# Shaping a minibinder against a bacterial tRNA methyltransferase

Our target is a putative bacterial tRNA (cytidine(34)-2'-O)-methyltransferase. The site we are looking at combines helices and loops, with hydrophobic side chains set among polar and charged ones.

Here is the target sequence: MPLNIVLVEPEIPQNTGNIVRTCAATGSRLHLVRPLGFSVEDKYLKRSGLDYWNLVDITYYDSFDELREKYKDGLFYYATTKAKKTHSDVEYKDNTFIVFGKETKGLPESLLNANKEYCIRIPMVDIEAARSLNLANSVSIVVYEGLRQLKYPNMR

And here is our starting binder, two helices joined by a loop: SEELEQEVIDQYFYIIMAIEYIISQVQDPNSGLDEEDLEYFLRELEEMIEEYEALLEEWEEENQ

This is the structural model for those sequences.
């Protein structure tokens, strides 16, 4: 009963690499929406050892609309610092999709405005110095809340 | 250890890939890269380098 992590136009290869490790550890599927800020066929990626990449079900898409049409009946949540609901205020089910934006600008406003009821945020302290969380950290936090609700299926 | 050595190697290449991306965005007049985006990338790159240095130091201590 995996969760589905969607990265829309991720820019920093280390963040995606760390997310792949999280997906491998949790049995989650990874969905990458192009363009990426790095090449998965890049010679440096091959030299870095791809063991985790080979353990994870990774699918590539040319647009979010392509993914959304493929899973038109799916349950989707959209991560944004602008949401009213927290990541723990919603119900996660088997095969739920959790969508994250690019590191620099997040998800497009048009996508967020079209899906306001399904936007979620990670609670953070309300101080000016607090900044948005790293993408890989954000993914891990939301995935483990979903897994907690699903009672860690097949996990110890 | 072999696991720590692989982490050092992985981090080194993540830094190179990030540098290649930044350069490609700076060189592309249509990239839409603004000053705030560049500052963000450079800060991320600095953090990746600091992490690399910490991993390398740990590996060197393990192999004394």
């Amino acid at each position: 009963m995996p969760l589905n992590i969607v990265l829309v136009e991720p820019e920093i290869p280390q963040n995606t690499g760390n997310i792949v490790r999280t997906c491998a550890a949790t049995g989650s599927r990874l969905h990458l929406v192009r363009p990426l800020g790095f090449s998965v066929e890049d010679k440096y990626l091959k030299r870095s050892g791809l063991d985790y990449w080979n353990l994870v079900d990774i699918t590539y898409y040319d647009s979010f609309d392509e993914l959304r049409e493929k899973y038109k009946d799916g349950l989707f949540y959209y991560a944004t610092t602008k949401a009213k609901k927290t990541h723990s205020d919603v119900e996660y089910k088997d095969n739920t999709f959790i969508v994250f934006g690019k590191e620099t600008k997040g998800l497009p406003e048009s996508l967020l405005n079209a899906n306001k009821e399904y936007c979620i945020r990670i609670p953070m302290v309300d101080i000016e110095a607090a900044r948005s969380l790293n993408l890989a950290n954000s993914v891990s936090i939301v995935v483990y809340e979903g897994l907690r609700q699903l009672k860690y299926p097949n996990m110890r | 250890s072999e696991e720590l050595e692989q982490e050092v190697i992985d981090q080194y290449f993540y830094i190179i890939m990030a540098i290649e991306y930044i350069i490609s965005q700076v060189q592309d007049p249509n990239s839409g890269l603004d000053e705030e985006d560049l500052e963000y990338f450079l800060r991320e790159l600095e953090e990746m380098i600091e992490e690399y240095e910490a991993l390398l130091e740990e590996w060197e201590e393990e192999n004394q």

Every structure and outcome that follows is computed, and none has been measured in the laboratory. We build each mutant from the best design so far, the template, and compare the two. Residues belong to the binder unless I assign them to the target.

## The first helix and the connecting loop

We begin with F13Y+E51I, and predicted binding is essentially unchanged. On the first helix, Phe13 lies against target Tyr44, Arg47 and Ser48, while tyrosine keeps only the first of these. On the second helix, Ile51 gives up a hydrogen bond to target Gln14. These losses appear tolerable, but we keep the template.

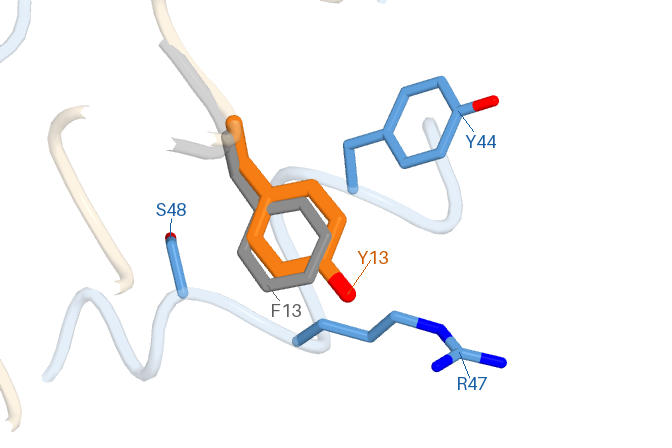
F13Y beside target Tyr44, Arg47 and Ser48, with the old side chain gray, the new one orange and target residues blue. These views use one predicted model apiece and draw its polar contacts as dashes; the text counts only contacts that most of the models share.

Q6E scores about level with the template. Gln6 hydrogen-bonds to the backbone of target Ser48, whereas glutamate only grazes target Arg47. That bond seems dispensable here.

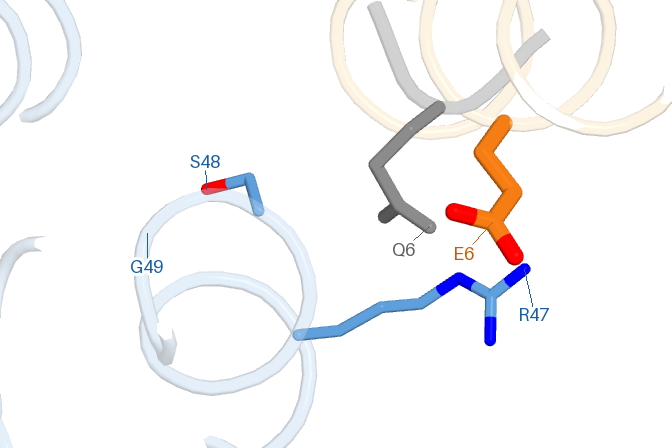
Q6E beside target Arg47, Ser48 and Gly49.

A18Q+D34T is predicted to impair binding. Ala18 barely reaches target Pro13, and Asp34, in the loop, forms a salt bridge with target Lys105. Threonine cannot supply that charge, but the mutant has no reliable pose, so we cannot single out either substitution.

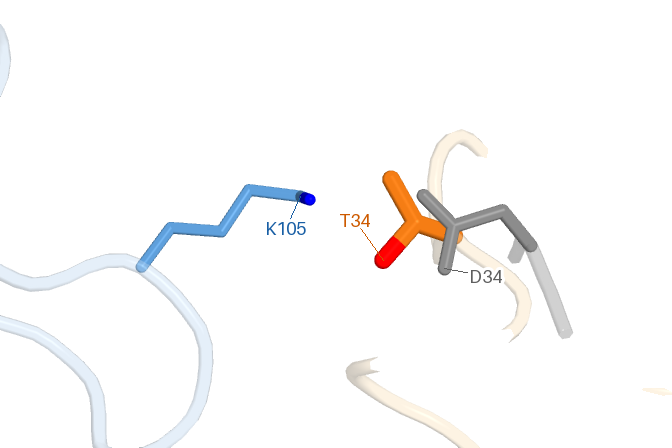
D34T near target Lys105, overlaid on the template's pose.

## The aromatic face of the two helices

With D37W+F41K, predicted binding is weaker. On the second helix, Asp37 pairs with target Lys105, and Phe41 covers target Glu11, Ile12 and Thr104. The mutant's placement is uncertain; removing a charge pair and pushing lysine into a partly hydrophobic patch could each cost something.

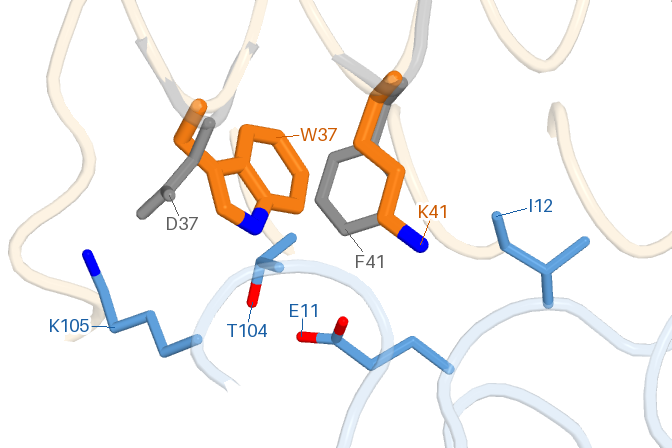
D37W+F41K overlaid on the template's pose, with target Glu11, Ile12, Thr104 and Lys105.

F13I+Y14Q scores below the template. It removes two neighboring rings, Phe13 against target Tyr44, Arg47 and Ser48, and Tyr14 against target Pro13 and Gln14. Lost aromatic surface is a plausible cause, though we have no trustworthy pose to check.

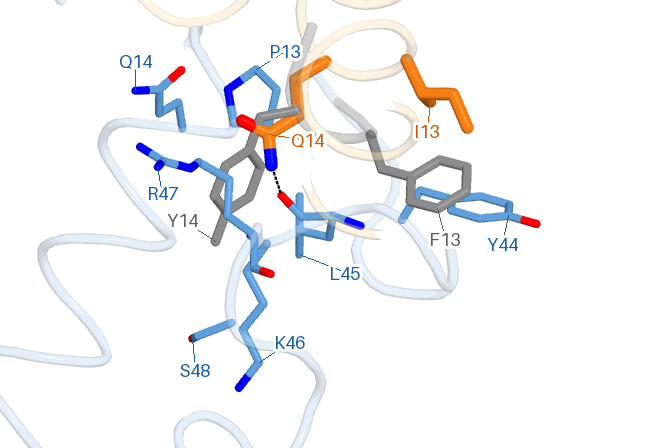
F13I+Y14Q among target Pro13, Gln14, Tyr44, Arg47 and Ser48.

E7Q+E44F leaves predicted binding about the same. Position 7 loses a glancing contact with target Arg21. Phe44 keeps glutamate's contact with target Ile12 and also reaches target Asn15, without a net benefit for the pair.

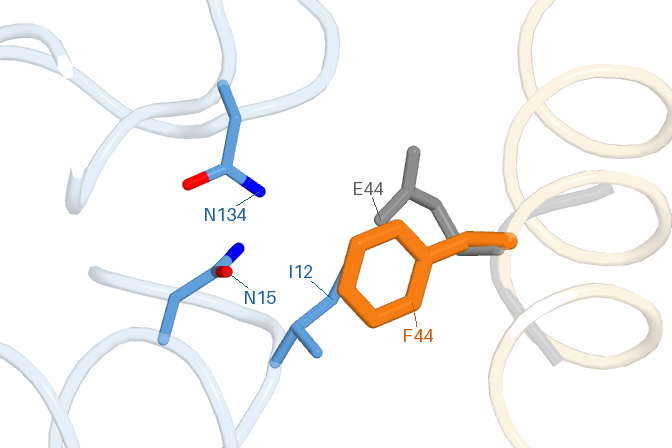
E44F beside target Ile12, Asn15 and Asn134.

With F13Y+F41L, predicted binding is improved, and this becomes our template. Tyr13 retains phenylalanine's partners this time. Leu41 stays on target Ile12 and Thr104 but leaves target Glu11, while Asp37 settles against target Lys105 and Tyr40 loses target Ile12. Since F13Y brings no gain alongside E51I, we might suspect that the smaller leucine fits better, but neither substitution is tested alone.

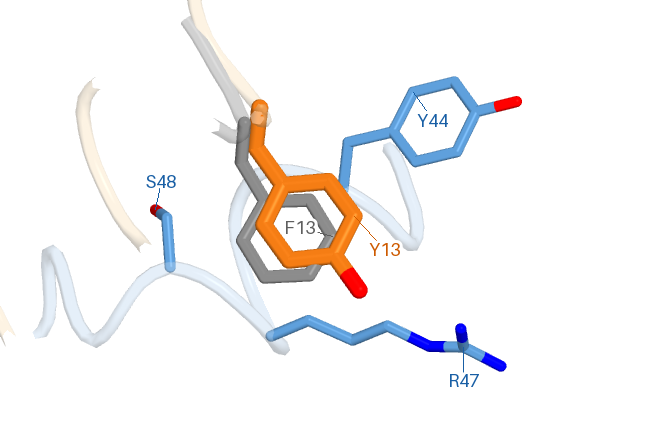
F13Y against target Tyr44, Arg47 and Ser48.

## Around target Thr104 and Lys105

D37L scores far below the template. Asp37 touches target Thr104 and Lys105 and forms a salt bridge with the lysine. Leucine is similarly branched but uncharged, and the model cannot place the mutant confidently. This suggests that the negative charge matters.

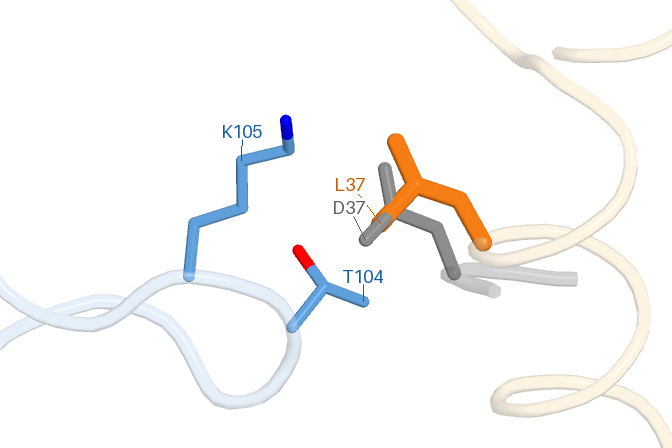
D37L beside target Thr104 and Lys105.

For Y21F+D37E, predicted binding is reduced. Phe21 still rests on target Glu11 and Gly37, but lacks the hydroxyl that hydrogen-bonds to that glutamate. Glu37 keeps the salt bridge to target Lys105, which loses Asp34 as a partner and gains the Gly32 backbone. Either the missing hydroxyl or the longer acid could be responsible.

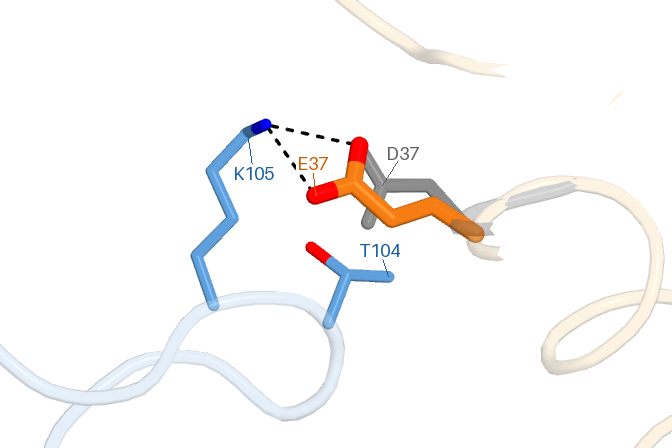
D37E beside target Thr104 and Lys105.

## The middle of the interface

With M17Y+L41Y, the modelled interface deteriorates sharply. Met17 nestles among target Pro13, Tyr44 and Leu45, and Leu41 meets target Ile12 and Thr104. Rigid, hydroxyl-bearing rings may fit these spaces poorly, although no dependable pose shows it.

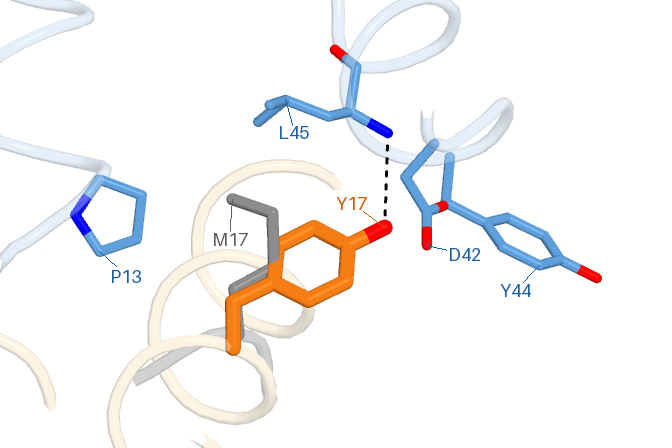
M17Y among target Pro13, Asp42, Tyr44 and Leu45.

M17Q+A18Q scores above the template, so we carry both forward. Gln17 keeps target Pro13 and Tyr44, trades target Leu45 for Phe38, and hydrogen-bonds to the backbone of target Ser39. Gln18 only brushes target residues 11 to 13. Elsewhere, Leu33 gains target Thr104, Glu20 no longer sits close to the like-charged target Asp42, and Asp34 loses its salt bridge. Glutamine offers roughly methionine's reach with a polar tip, which may explain the gain, but the credit belongs to the pair.

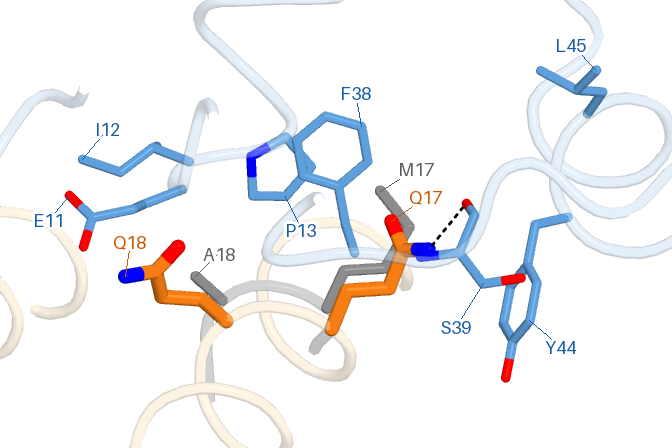
M17Q+A18Q among target Pro13, Phe38, Ser39, Tyr44 and their neighbors.

## Around target Ser48 and Ile12

Q6Y+D10H is predicted to impair binding severely. In this template, Gln6 hydrogen-bonds to the backbone of target Arg47 and Ser48, while Asp10 touches target Ser48 and Leu50. Two rings may crowd this stretch, but the mutant's position is unresolved.

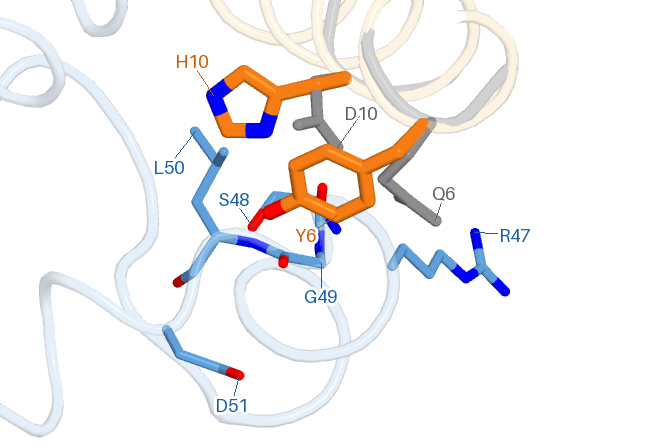
Q6Y+D10H overlaid on the template's pose, with target Arg47 through Asp51.

For E36Y+M48K, predicted binding is much weaker, and no convincing pose emerges. Glu36 has no steady partner, and Met48 only skims target Ile12 and Gln14. These sparse contacts do not explain so large a loss.

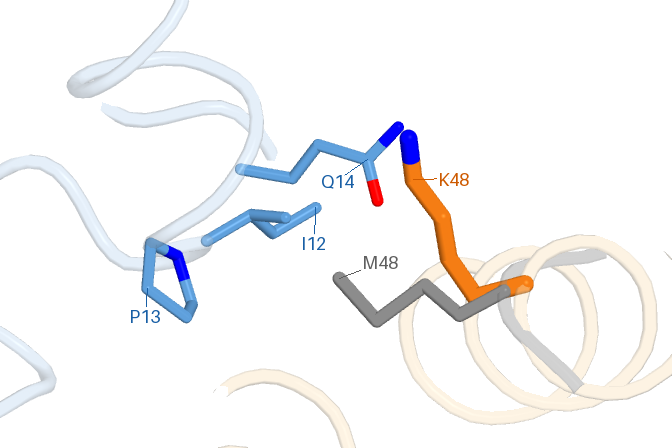
M48K overlaid on the template's pose, near target Ile12, Pro13 and Gln14.

E44D scores far below the template. Glu44 leans on target Ile12, and the mutant cannot be placed reliably. Since phenylalanine is tolerated here in an earlier pair, glutamate itself seems unnecessary. Perhaps aspartate holds its charge in an awkward spot, or its low helix propensity unsettles the second helix.

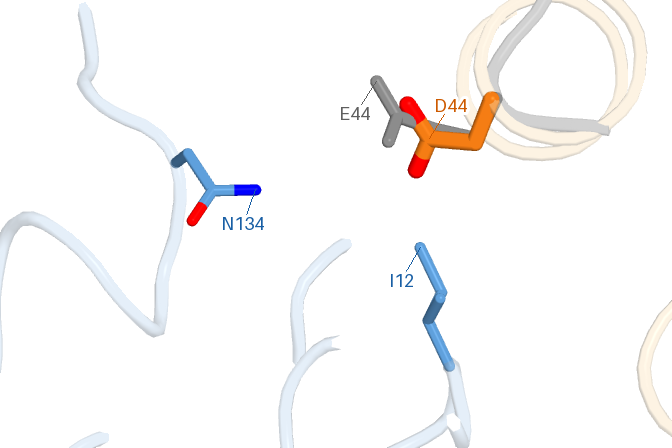
E44D overlaid on the template's pose, near target Ile12 and Asn134.

With D10E, predicted binding is stronger, and the substitution joins the template. Aspartate touches target Ser48 and Leu50. Glutamate keeps the leucine contact, forms a salt bridge with target Arg21 and hydrogen-bonds to target Tyr52. One extra methylene apparently brings the same charge within reach of new partners. Tyr13 also regains target Ser48, and Tyr40 regains target Ile12.

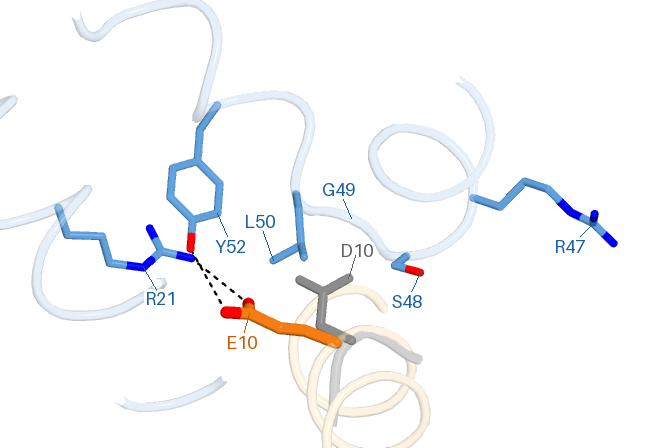
D10E among target Arg21, Ser48, Leu50, Tyr52 and their neighbors.

Y40F+E51Q makes no appreciable difference to predicted binding. Phe40 keeps target Ile12, Glu103 and Thr104, and Gln51 preserves the hydrogen bond to target Gln14. Neither the hydroxyl nor the charge seems essential, and the template stays.

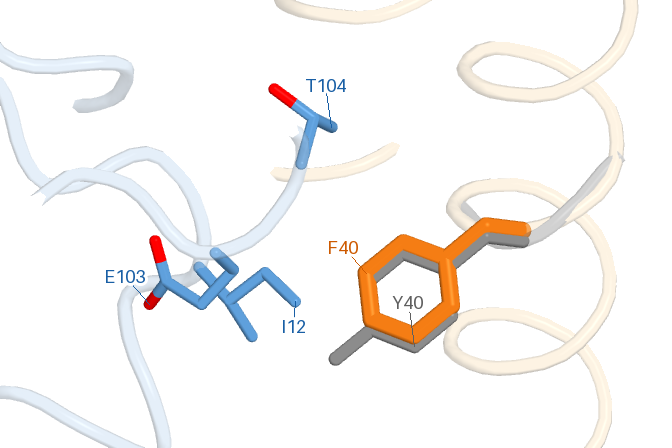
Y40F against target Ile12, Glu103 and Thor104.

E44A scores about the same as the template, which we keep. Alanine scarcely reaches target Ile12, and Tyr40 slips off target Ile12 and Thor104. So the trouble with Asp44 probably comes from aspartate itself, since simply shortening the side chain is tolerated.

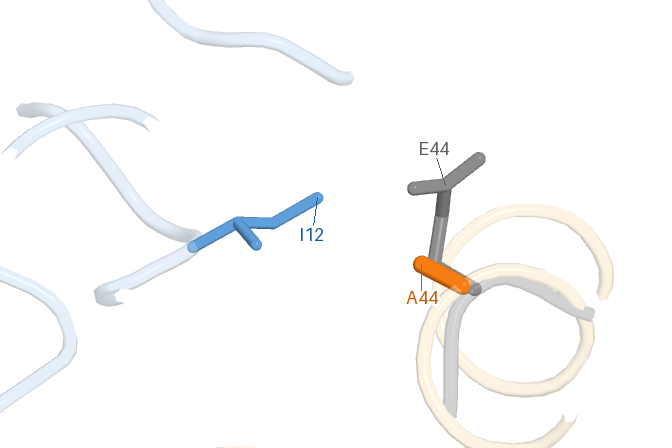
E44A beside target Ile12.

## Along the first helix and into the loop

With I9E+I15V, predicted binding is greatly reduced. Ile9 rests on target Ser48, while Ile15 has no lasting target contact. Glutamate may be unwelcome in place of a hydrophobic contact, or valine may weaken the binder's own fold. Without a credible pose or separate mutants, we cannot choose.

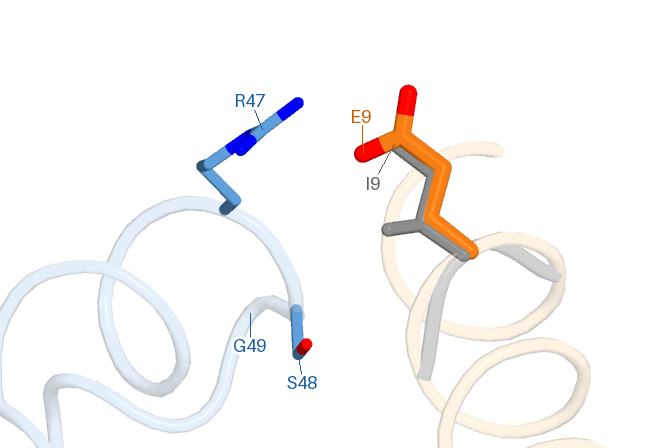
I9E overlaid on the template's pose, near target Arg47, Ser48 and Gly49.

For Q17M+L33I, the modelled interface deteriorates badly, leaving the pose uncertain. Methionine cannot make Gln17's side-chain hydrogen bond to the backbone of target Ser39, and isoleucine moves the branch point where Leu33 meets target Thor104. This fits a useful role for Gln17, though the loop substitution may contribute too.

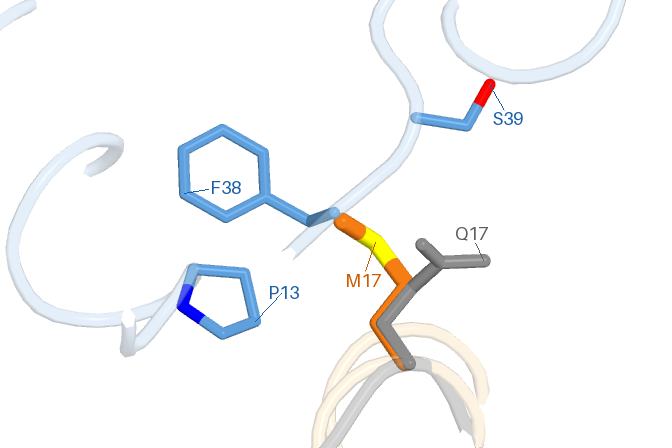
Q17M overlaid on the template's pose, near target Pro13, Phe38 and Ser39.

## The whole interface

Our best design carries D10E+F13Y+M17Q+A18Q+F41L and scores far above the start, with a confidently modelled interface.

Here is its sequence: SEELEQEVIEQYYYIIQQIEYIISQVQDPNSGLDEEDLEYLLRELEEMIEEYEALLEEWEEENQ

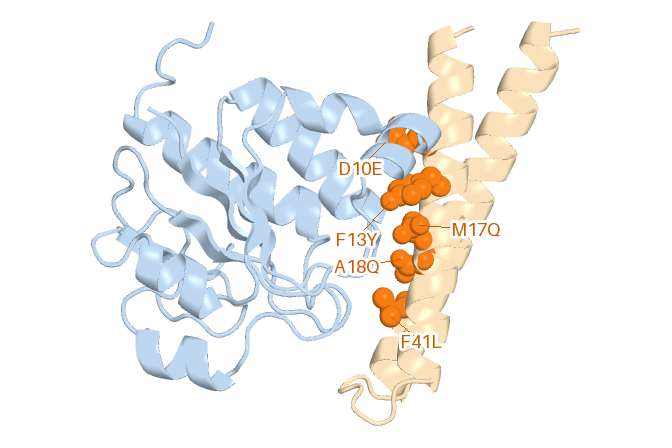
The final complex, with the target pale blue, the binder pale orange and the substituted side chains as orange spheres.

So what does this target want? On the first helix, the predictions favor polar side chains with enough reach: Glu10 for target Arg21 and Tyr52, Gln11 for target Gln14, and Gln17 for the backbone of target Ser39. Around them, Ile9, Tyr13 and Tyr14 supply packing, with Tyr13 also hydrogen-bonding to that backbone and Tyr21 to target Glu11.

On the loop and second helix, they favor aspartate at 37 facing target Lys105, with leucines at 33 and 41 and an aromatic ring at 40 covering the patch around target Ile12 and Thor104. Positions 44 and 51 are more forgiving.

The clearest things to avoid, by these predictions, are leucine at 37 and aspartate at 44. Paired substitutions add more tentative warnings against rings at 6, 10 and 17, charges at 9, 41 and 48, and removing both rings at 13 and 14.